Editing an antibody Fv against bacterial ribosomal protein uL29

Target, large ribosomal subunit protein uL29: MDMTEIRQFNIEELLSKLKETRKEHMDLRFKKASMQLSDTTQIKKIKKDIARLETRLTELRFLKGDNDDASK

Starting Fv: VH: EVQLVESGGGLVQPGGSLRLSCATSGYTSGSYSIHWVRQAPGKGLEWVASINTGSGTTNYNQRFKGRFTISLDKSKRTAYLQMNSLRAEDTAVYYCASSVFRVLDYWGQGTLVTVSS VL: DIQMTQSPSSLSASVGDRVTITCRASQSVKRPLVDYLHWYQQKPGKAPKVLISYADMLASGVPSRFSGSGSGTDFTLTISSLQPEDFATYYCQHTKSTPWTFGQGTKVEIK

The two are predicted to dock like this:
């Protein structure tokens, strides 16, 4: 998942995607622990995706203040 | 650094009026919402009202509708809470707080309103 | 309106204890994929501060001994090893829809 894709998400989409990606990370770690994962570079890739999503979320929430009207 | 500073609290008679101010600073761009949350002595937190600094959209806890009005001076980045027909049960510390996306991320120090004969 | 009920209303604990506080919403606070449930800490004479947002996301500067879990209507705040500075009142809050409402609070006291 690249930054071009991540920059398209609004805050709610980022939060949802982050939950999905963290769940996928746990699933990959389970597969590795049970010796069912043949390509362990997927764990490193998913960790990078999580870090990028977290960074973008921080940018939108705390540094810029730019988002949808949360009152609705 | 985001800062919120309340002012305007004090002692007021029942039936009286008071206007609270919440000055905000530290947001660089975009819209955020300013909220009023109150806490009666020894009691929990109660959300009162909000205003979005971008759209101007207001929301009220219906418990206070008709007596309390939230407004915004965009040029001063300051929200106001006009409180009319005050009652003893309105005695509380009134906090302002700010949100970007549905979380009260920053809070002011609070201002005390005492409604008493 | 969505009512938030915390349990317990108060507790006494010792430094080092594991503390669990629950929050139950009268309706789901998920919209559509995100739980709009937050936890705040308030010390006497001070304003609340955000501790956890969206059920499980730790706010900046908050120690990792704090964690949140749950989804939909049932949520839990956990302090894995209570510290002296954690004696405070804790509130859950939903922000799914207006009015935004808080739980009644849970006071954590020194045993």
């Amino acid at each position: 998942m690249d930054m071009t894709e991540i920059r398209q998400f609004n805050i709610e989409e980022l939060l949802s995607k982050l939950k999905e990606t963290r769940k996928e990370h746990m699933d990959l770690r389970f597969k590795k622990a049970s010796m069912q994962l043949s390509d362990t570079t997927q764990i490193k890739k998913i960790k990078k995706d999580i870090a990028r999503l977290e960074t973008r979320l921080t940018e939108l929430r705390f540094l810029k203040g730019d988002n949808d009207d949360a009152s609705k | 650094e985001v800062q919120l500073v309340e002012s305007g609290g004090g002692l007021v008679q029942p039936g009286g009026s008071l206007r609270l101010s919440c000055a905000t600073s530290g947001y660089t761009s975009g819209s955020y919402s300013i909220h009023w949350v109150r806490q009666a002595p020894g009691k929990g937190l109660e959300w009162v009202a909000s205003i979005n600094t971008g759209s101007g959209t207001t929301n009220y806890n219906q418990r206070f509708k008709g007596r309390f009005t939230i407004s915004l001076d965009k040029s001063k980045r300051t929200a106001y809470l006009q409180m009319n027909s005050l009652r003893a049960e309105d005695t509380a510390v009134y906090y302002c707080a700010s949100s970007v996306f549905r979380v009260l991320d920053y809070w002011g120090q609070g201002t005390l309103v005492t409604v008493s004969s | 309106d969505i009512q938030m009920t915390q349990s317990p209303s108060s507790l006494s604990a010792s430094v080092g204890d594991r503390v669990t506080i629950t929050c139950r919403a009268s309706q789901s606070v998920k919209r559509p994929l995100v739980d709009y449930l937050h936890w705040y800490q308030q010390k006497p004479g001070k304003a609340p501060k955000v501790l956890i947002s969206y059920a499980d996301m730790l706010a900046s500067g908050v120690p990792s001994r704090f964690s949140g879990s749950g989804s939909g209507t049932d949520f839990t705040l956990t302090i894995s090893s209570l510290q002296p500075e954690d004696f405070a009142t804790y509130y859950c809050q939903h922000t799914k829809s207006t009015p935004w409402t808080f739980g009644q609070g849970t006071k954590v006291e020194i045993k």

The site spans a helical stretch from I11 to R22, another from L57 to K64, and the acidic C-terminal tail from G65 to K72. Antibody residues are marked HC (heavy chain) or LC (light chain) and numbered sequentially along each chain; unmarked residues are the target's. Each mutant is compared with the parent, the best design up to that point. All structures and effects here come from a structural model, so they are plausible predictions that no experiment has verified.

1. The edit is Y to R at position 54 of the LC, in CDR-L2, where the tyrosine rests against L15 and R61. Predicted binding is weaker. The model cannot place this mutant reliably, so its contacts are unknown. Arginine probably suits the spot poorly because it removes a flat ring from beside a leucine and brings positive charge close to R61.

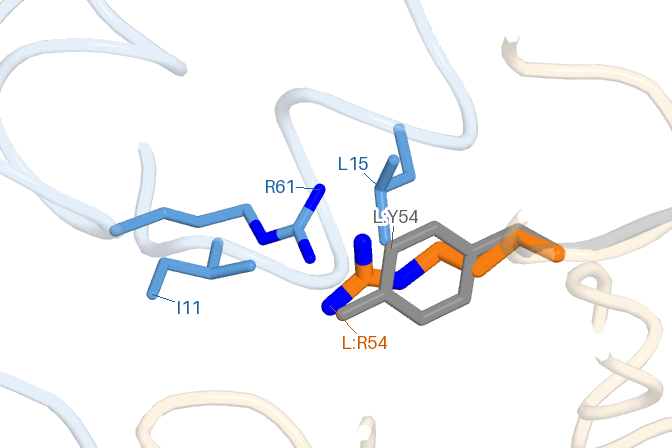
LC Y to R at position 54, overlaid on the parent's pose near I11, L15 and R61, with the old side chain gray, the new one orange and target residues blue. Here and below, any dashes link polar atoms that lie close in one sampled model; the text goes by what most predictions agree on, which may be fewer bonds.

2. HC Y106, at the end of CDR-H3, only grazes F62, and the edit is Y to M at position 106. Predicted binding is essentially unchanged, so the parent stays. The methionine makes no lasting contact. Elsewhere, HC F101 picks up D68, while HC S31 loses a backbone hydrogen bond with G65. The tyrosine seems to contribute little.

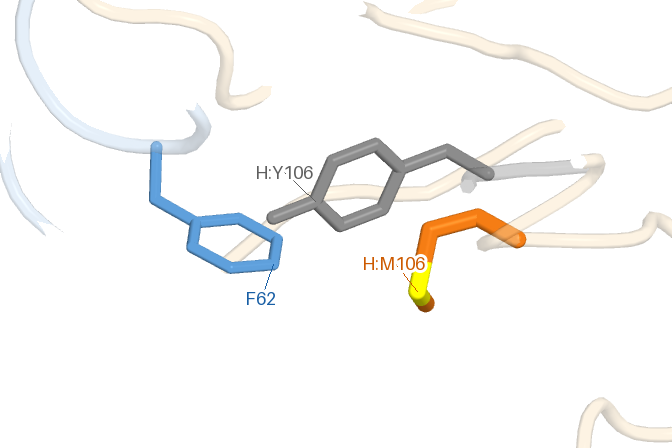
HC Y to M at position 106, shown with F62.

3. In CDR-H1, the edit is T to P at position 28 of the HC. The threonine hydrogen-bonds to the L63 backbone. This mutant is predicted to bind more tightly and becomes the parent. Proline lies against L63 instead. HC S31 and HC N52 gain hydrogen bonds to the D66 backbone, and the HC V100 backbone gains one to R61, while those from HC S31 to G65 and HC R102 to A70 disappear. The nonpolar ring likely suits the leucine and may also stiffen the loop.

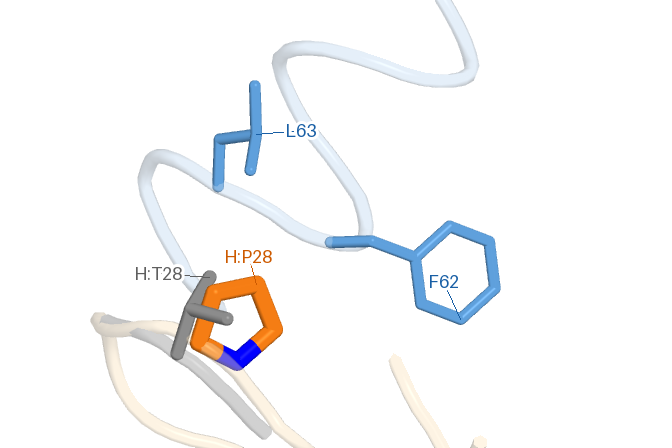
HC T to P at position 28 near F62 and L63, with the old binder overlaid on the new pose.

4. Next is R to N at position 102 of the HC. In the parent, this CDR-H3 arginine forms a salt bridge with D68, lies against D68 and A70, and hydrogen-bonds to the D69 backbone. The mutant is predicted to bind more weakly, and its pose is uncertain. A short, neutral amide presumably lacks the reach and charge to hold the acidic tail.

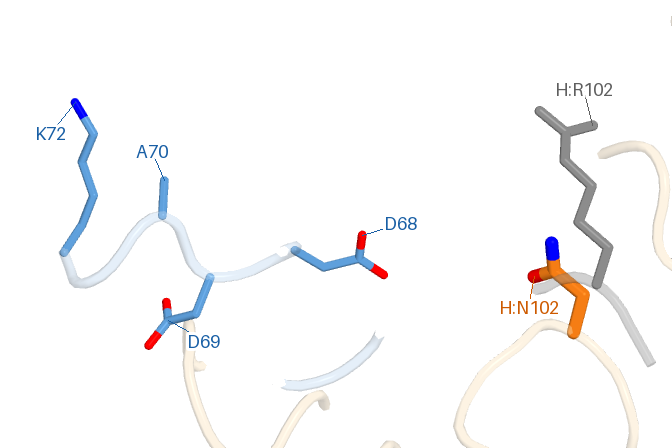
HC R to N at position 102, shown with D68, D69, A70 and K72.

5. HC N52, in CDR-H2, hydrogen-bonds to the D66 backbone; the edit is N to D at position 52. Predicted binding is weaker, and no dependable pose emerges. Aspartate has nearly the same shape, but it cannot donate a side-chain hydrogen bond, and its charge is probably unwelcome near D66 and D68.

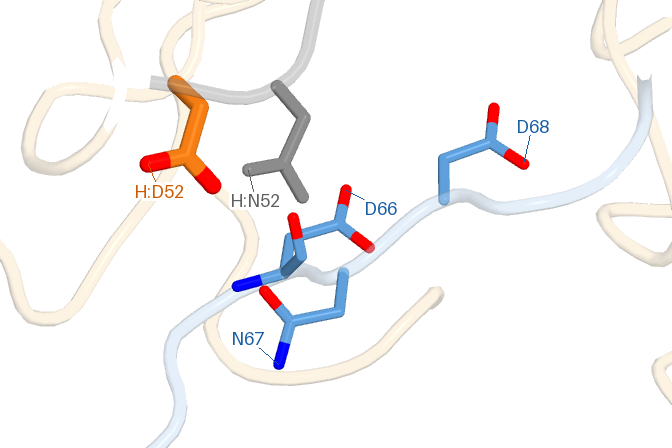
HC N to D at position 52, shown with D66, N67 and D68.

6. In CDR-L1, the edit is P to K at position 32 of the LC, where the proline makes only faint contact with E12. Predicted binding is much stronger, and this mutant is the new parent. The lysine lies along E12 and forms a salt bridge with it, while its backbone hydrogen-bonds to S16. Charge pairing is a likely reason, perhaps helped by the backbone NH that proline lacks. The HC adjusts too: HC G30 bonds to the K64 backbone, HC V103 meets R61 and HC D105 meets F62, while three hydrogen bonds to the L63 and D66 backbones are lost.

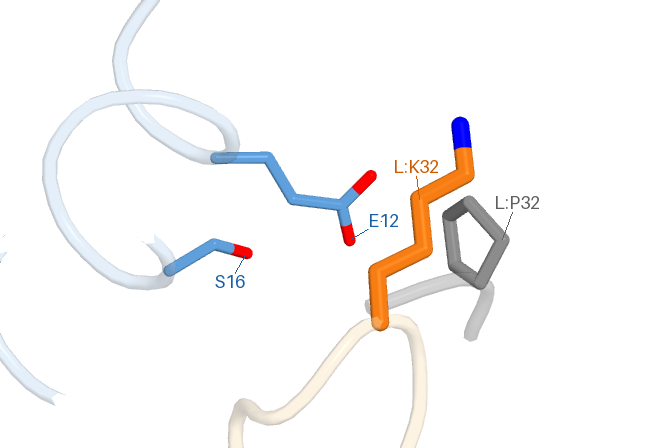
LC P to K at position 32, shown with E12 and S16.

7. LC V34, in the same loop, sits against L15, and the edit is V to Y at position 34. The mutant is predicted to bind much more weakly. Tyrosine touches L15, S16 and K19 and hydrogen-bonds to the L15 backbone, but HC G30, HC S31 and HC V100 lose their backbone bonds to K64, D66 and R61. The larger ring may improve its own contacts by unseating the HC.

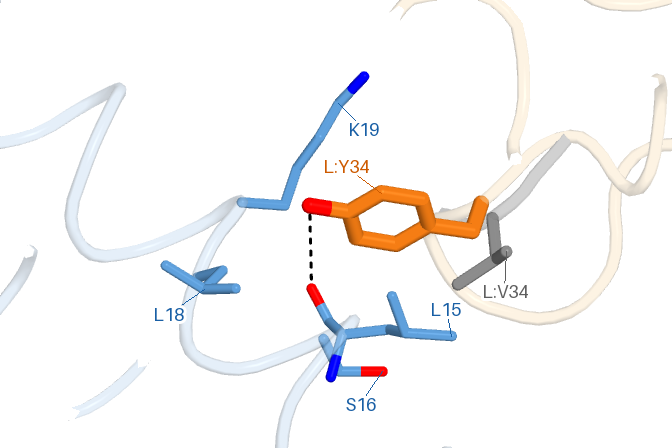
LC V to Y at position 34 near L15, S16, L18 and K19, with the old binder overlaid on the new pose.

8. The edit is Y to N at position 106 of the HC, whose ring leans on F62 in the current parent. Predicted binding stays about the same, and the parent is kept. Asparagine has no persistent contact with the target. Together with the methionine mutant, this suggests that the ring's contact with F62 is dispensable.

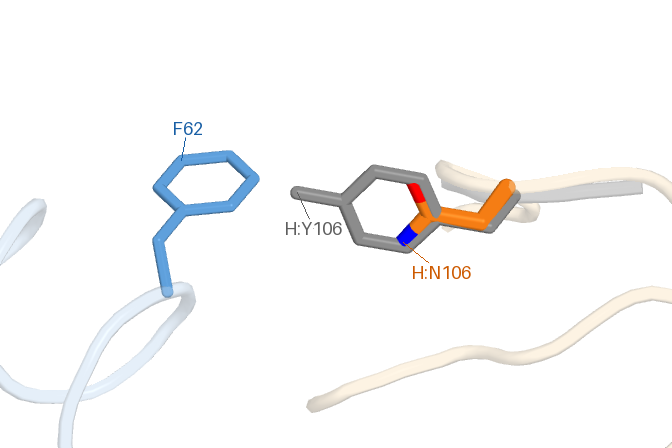
HC Y to N at position 106, shown with F62.

9. HC F101, in CDR-H3, covers I11, E12 and L15. The edit is F to V at position 101. Predicted binding is far weaker. The pose shifts, leaving valine against I11 and R61, and the HC backbone bonds to R61, K64 and D66 are lost. Although hydrophobic, valine is probably too small to span the patch that the ring covers.

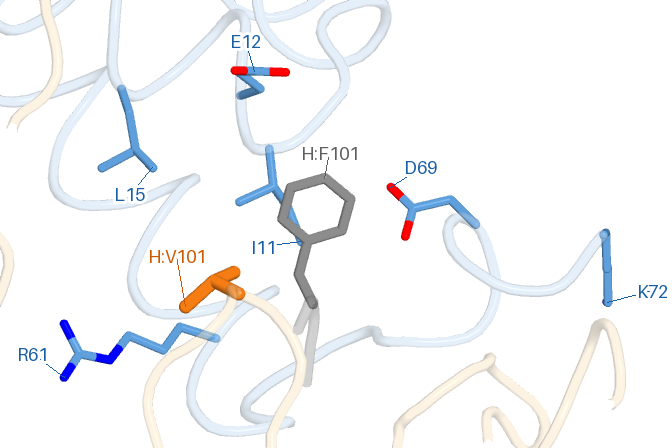
HC F to V at position 101, shown with I11, E12, L15, R61, D69 and K72.

10. In CDR-H2, the edit is N to T at position 59 of the HC, where the asparagine just brushes A70. There is no clear change in predicted binding, so the edit is not carried forward. Threonine rests against S71. This position near the end of the tail appears to accept either small polar residue.

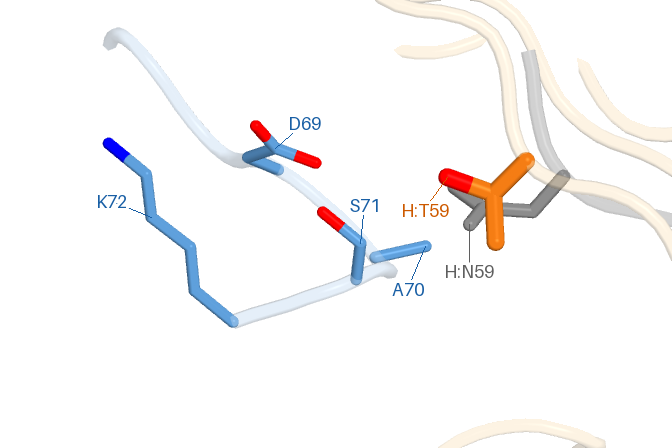
HC N to T at position 59, shown with D69, A70, S71 and K72.

11. HC D105, in CDR-H3, forms a salt bridge with R61 and touches F62; the edit is D to E at position 105. This mutant is predicted to bind more weakly. Glutamate keeps the salt bridge but loses F62. Although CDR-H1 trades some contacts for others, R61 loses both its hydrogen bond to HC V100 and its contact with HC V103. The extra methylene likely preserves the charge pair at the expense of the fit around it.

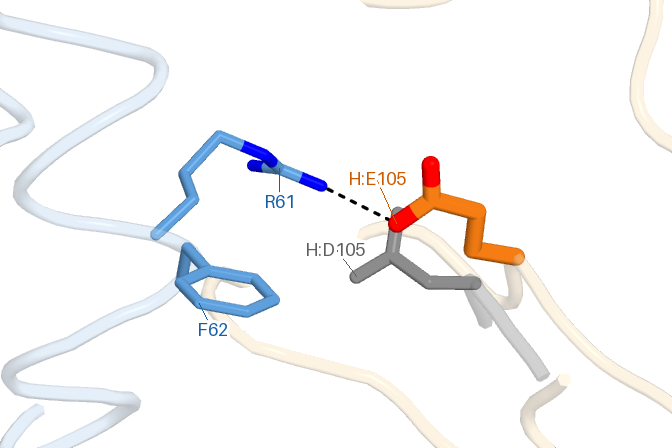
HC D to E at position 105, shown with R61 and F62.

12. The edit is G to A at position 30 of the HC, in CDR-H1, where glycine shares a backbone hydrogen bond with K64. Predicted binding is stronger, and the mutant becomes the parent. Alanine itself has no stable target contact. Instead, HC S29 settles against K64 and bonds to its backbone, and HC N52 regains its bond to the D66 backbone. The effect looks indirect: alanine is less flexible than glycine and may steady a useful loop shape.

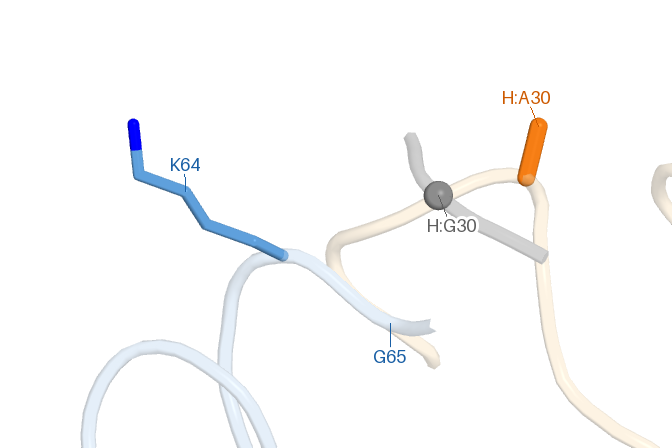
HC G to A at position 30, shown with K64 and G65.

13. Next is D to G at position 105 of the HC, where the aspartate still pairs with R61 and touches F62. The mutant is predicted to bind far more weakly. Glycine keeps neither contact, and the hydrogen bonds from HC S29 to K64 and HC N59 to D69 also go, despite some new CDR-H1 contacts. Since glutamate retains the salt bridge and costs less, both charge and length seem to matter.

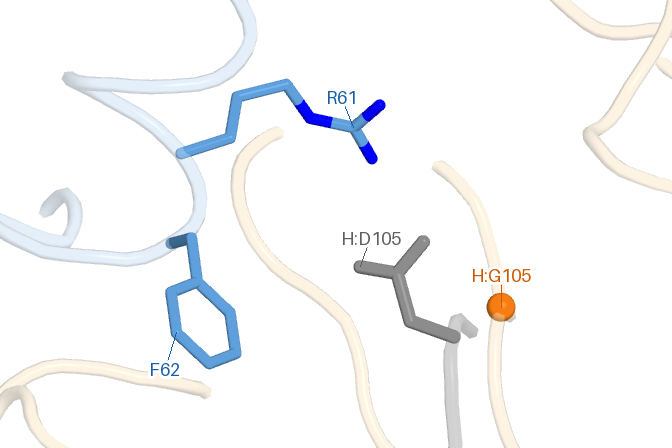
HC D to G at position 105, shown with R61 and F62.

14. HC V100, in CDR-H3, nestles against R61, G65 and D66, and its backbone hydrogen-bonds to R61. The edit is V to I at position 100. Predicted binding is weaker. Isoleucine still touches R61 and G65 but loses D66 and the backbone bond. The hydrogen bonds from HC F101 to D66 and LC Y54 to R61 vanish too. The space may be too snug for one more carbon.

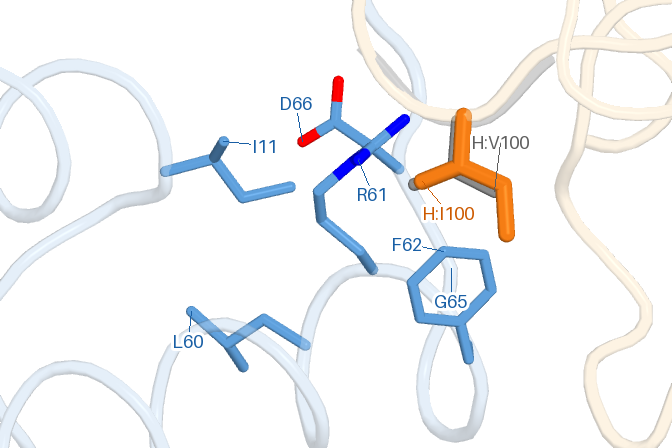
HC V to I at position 100, shown with I11, L60, R61, F62, G65 and D66.

15. The edit is F to R at position 101 of the HC. The phenylalanine now contacts I11, E12, L15 and D68, with a backbone hydrogen bond to D66. Predicted binding is much weaker, and the model finds no trustworthy pose. Despite the acids nearby, a flexible charged chain seems unable to replace the ring on I11 and L15. With the valine result, this points to a need for both bulk and hydrophobicity.

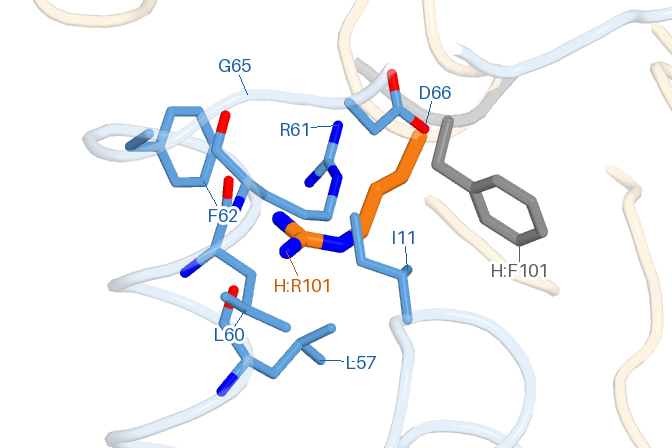
HC F to R at position 101, overlaid on the parent's pose near I11, L57, L60, R61 and D66.

16. HC R102 still engages D68, D69 and A70, and the edit is R to F at position 102. This mutant is predicted to bind much more weakly. The ring lies against D69, A70 and S71 without the salt bridge or hydrogen bond, and CDR-H1 loses contacts with K64 and D66. Asparagine and phenylalanine both lack positive charge, which is probably what this part of the tail needs.

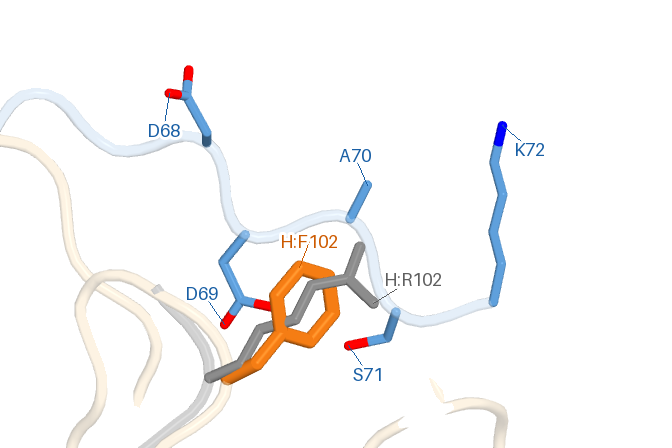
HC R to F at position 102, shown with D68, D69, A70, S71 and K72.

17. The edit is V to K at position 100 of the HC, where valine fits against R61, G65 and D66. Predicted binding is far weaker. Lysine keeps the backbone bond to R61, touches R61 and N67, and adds hydrogen bonds to the L60, K64 and G65 backbones. However, both it and HC S31 lose contact with D66. As with isoleucine, a larger side chain likely displaces the start of the tail, and the new bonds may not repay the cost of confining a charge near R61.

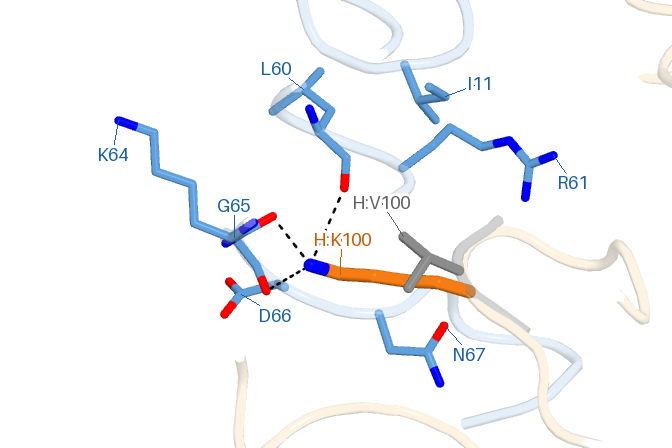
HC V to K at position 100, shown with L60, R61, K64, G65, D66 and N67.

The best design is mutant 12, which carries T to P at position 28 and G to A at position 30 of the HC, plus P to K at position 32 of the LC. It is predicted to bind much more tightly than the starting Fv, and its modelled interface is confident.

Final Fv: VH: EVQLVESGGGLVQPGGSLRLSCATSGYPSASYSIHWVRQAPGKGLEWVASINTGSGTTNYNQRFKGRFTISLDKSKRTAYLQMNSLRAEDTAVYYCASSVFRVLDYWGQGTLVTVSS VL: DIQMTQSPSSLSASVGDRVTITCRASQSVKRKLVDYLHWYQQKPGKAPKVLISYADMLASGVPSRFSGSGSGTDFTLTISSLQPEDFATYYCQHTKSTPWTFGQGTKVEIK

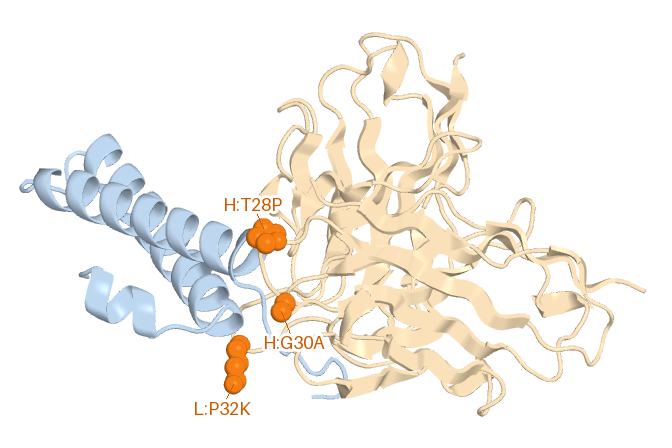
The whole final complex, with the target pale blue, the binder pale orange and the side chains that differ from the start as orange spheres.

Against this target, the predictions favor a hydrophobic center flanked by matched charges. The I11 and L15 patch calls for a large nonpolar ring at HC 101, with compact valine at LC 34 and tyrosine at LC 54 alongside. Around R61, they favor valine at HC 100 and the short acid aspartate at HC 105. The target's acids are best met by lysine at LC 32 for E12 and arginine at HC 102 for D68, with neutral asparagine at HC 52 bonding to the D66 backbone. Near L63 and K64, proline at HC 28 and alanine at HC 30 are preferred, possibly because they restrain CDR-H1. HC 59 and HC 106 tolerate the replacements tried.

The predictions argue against enlarging HC 100 or LC 34, shrinking HC 101, removing the charges at HC 102 and HC 105, and putting positive charge at LC 54, HC 100 or HC 101 or negative charge at HC 52. Extra contacts at one residue are a poor guide when the hydrogen bonds along R61 to D66 are lost in exchange.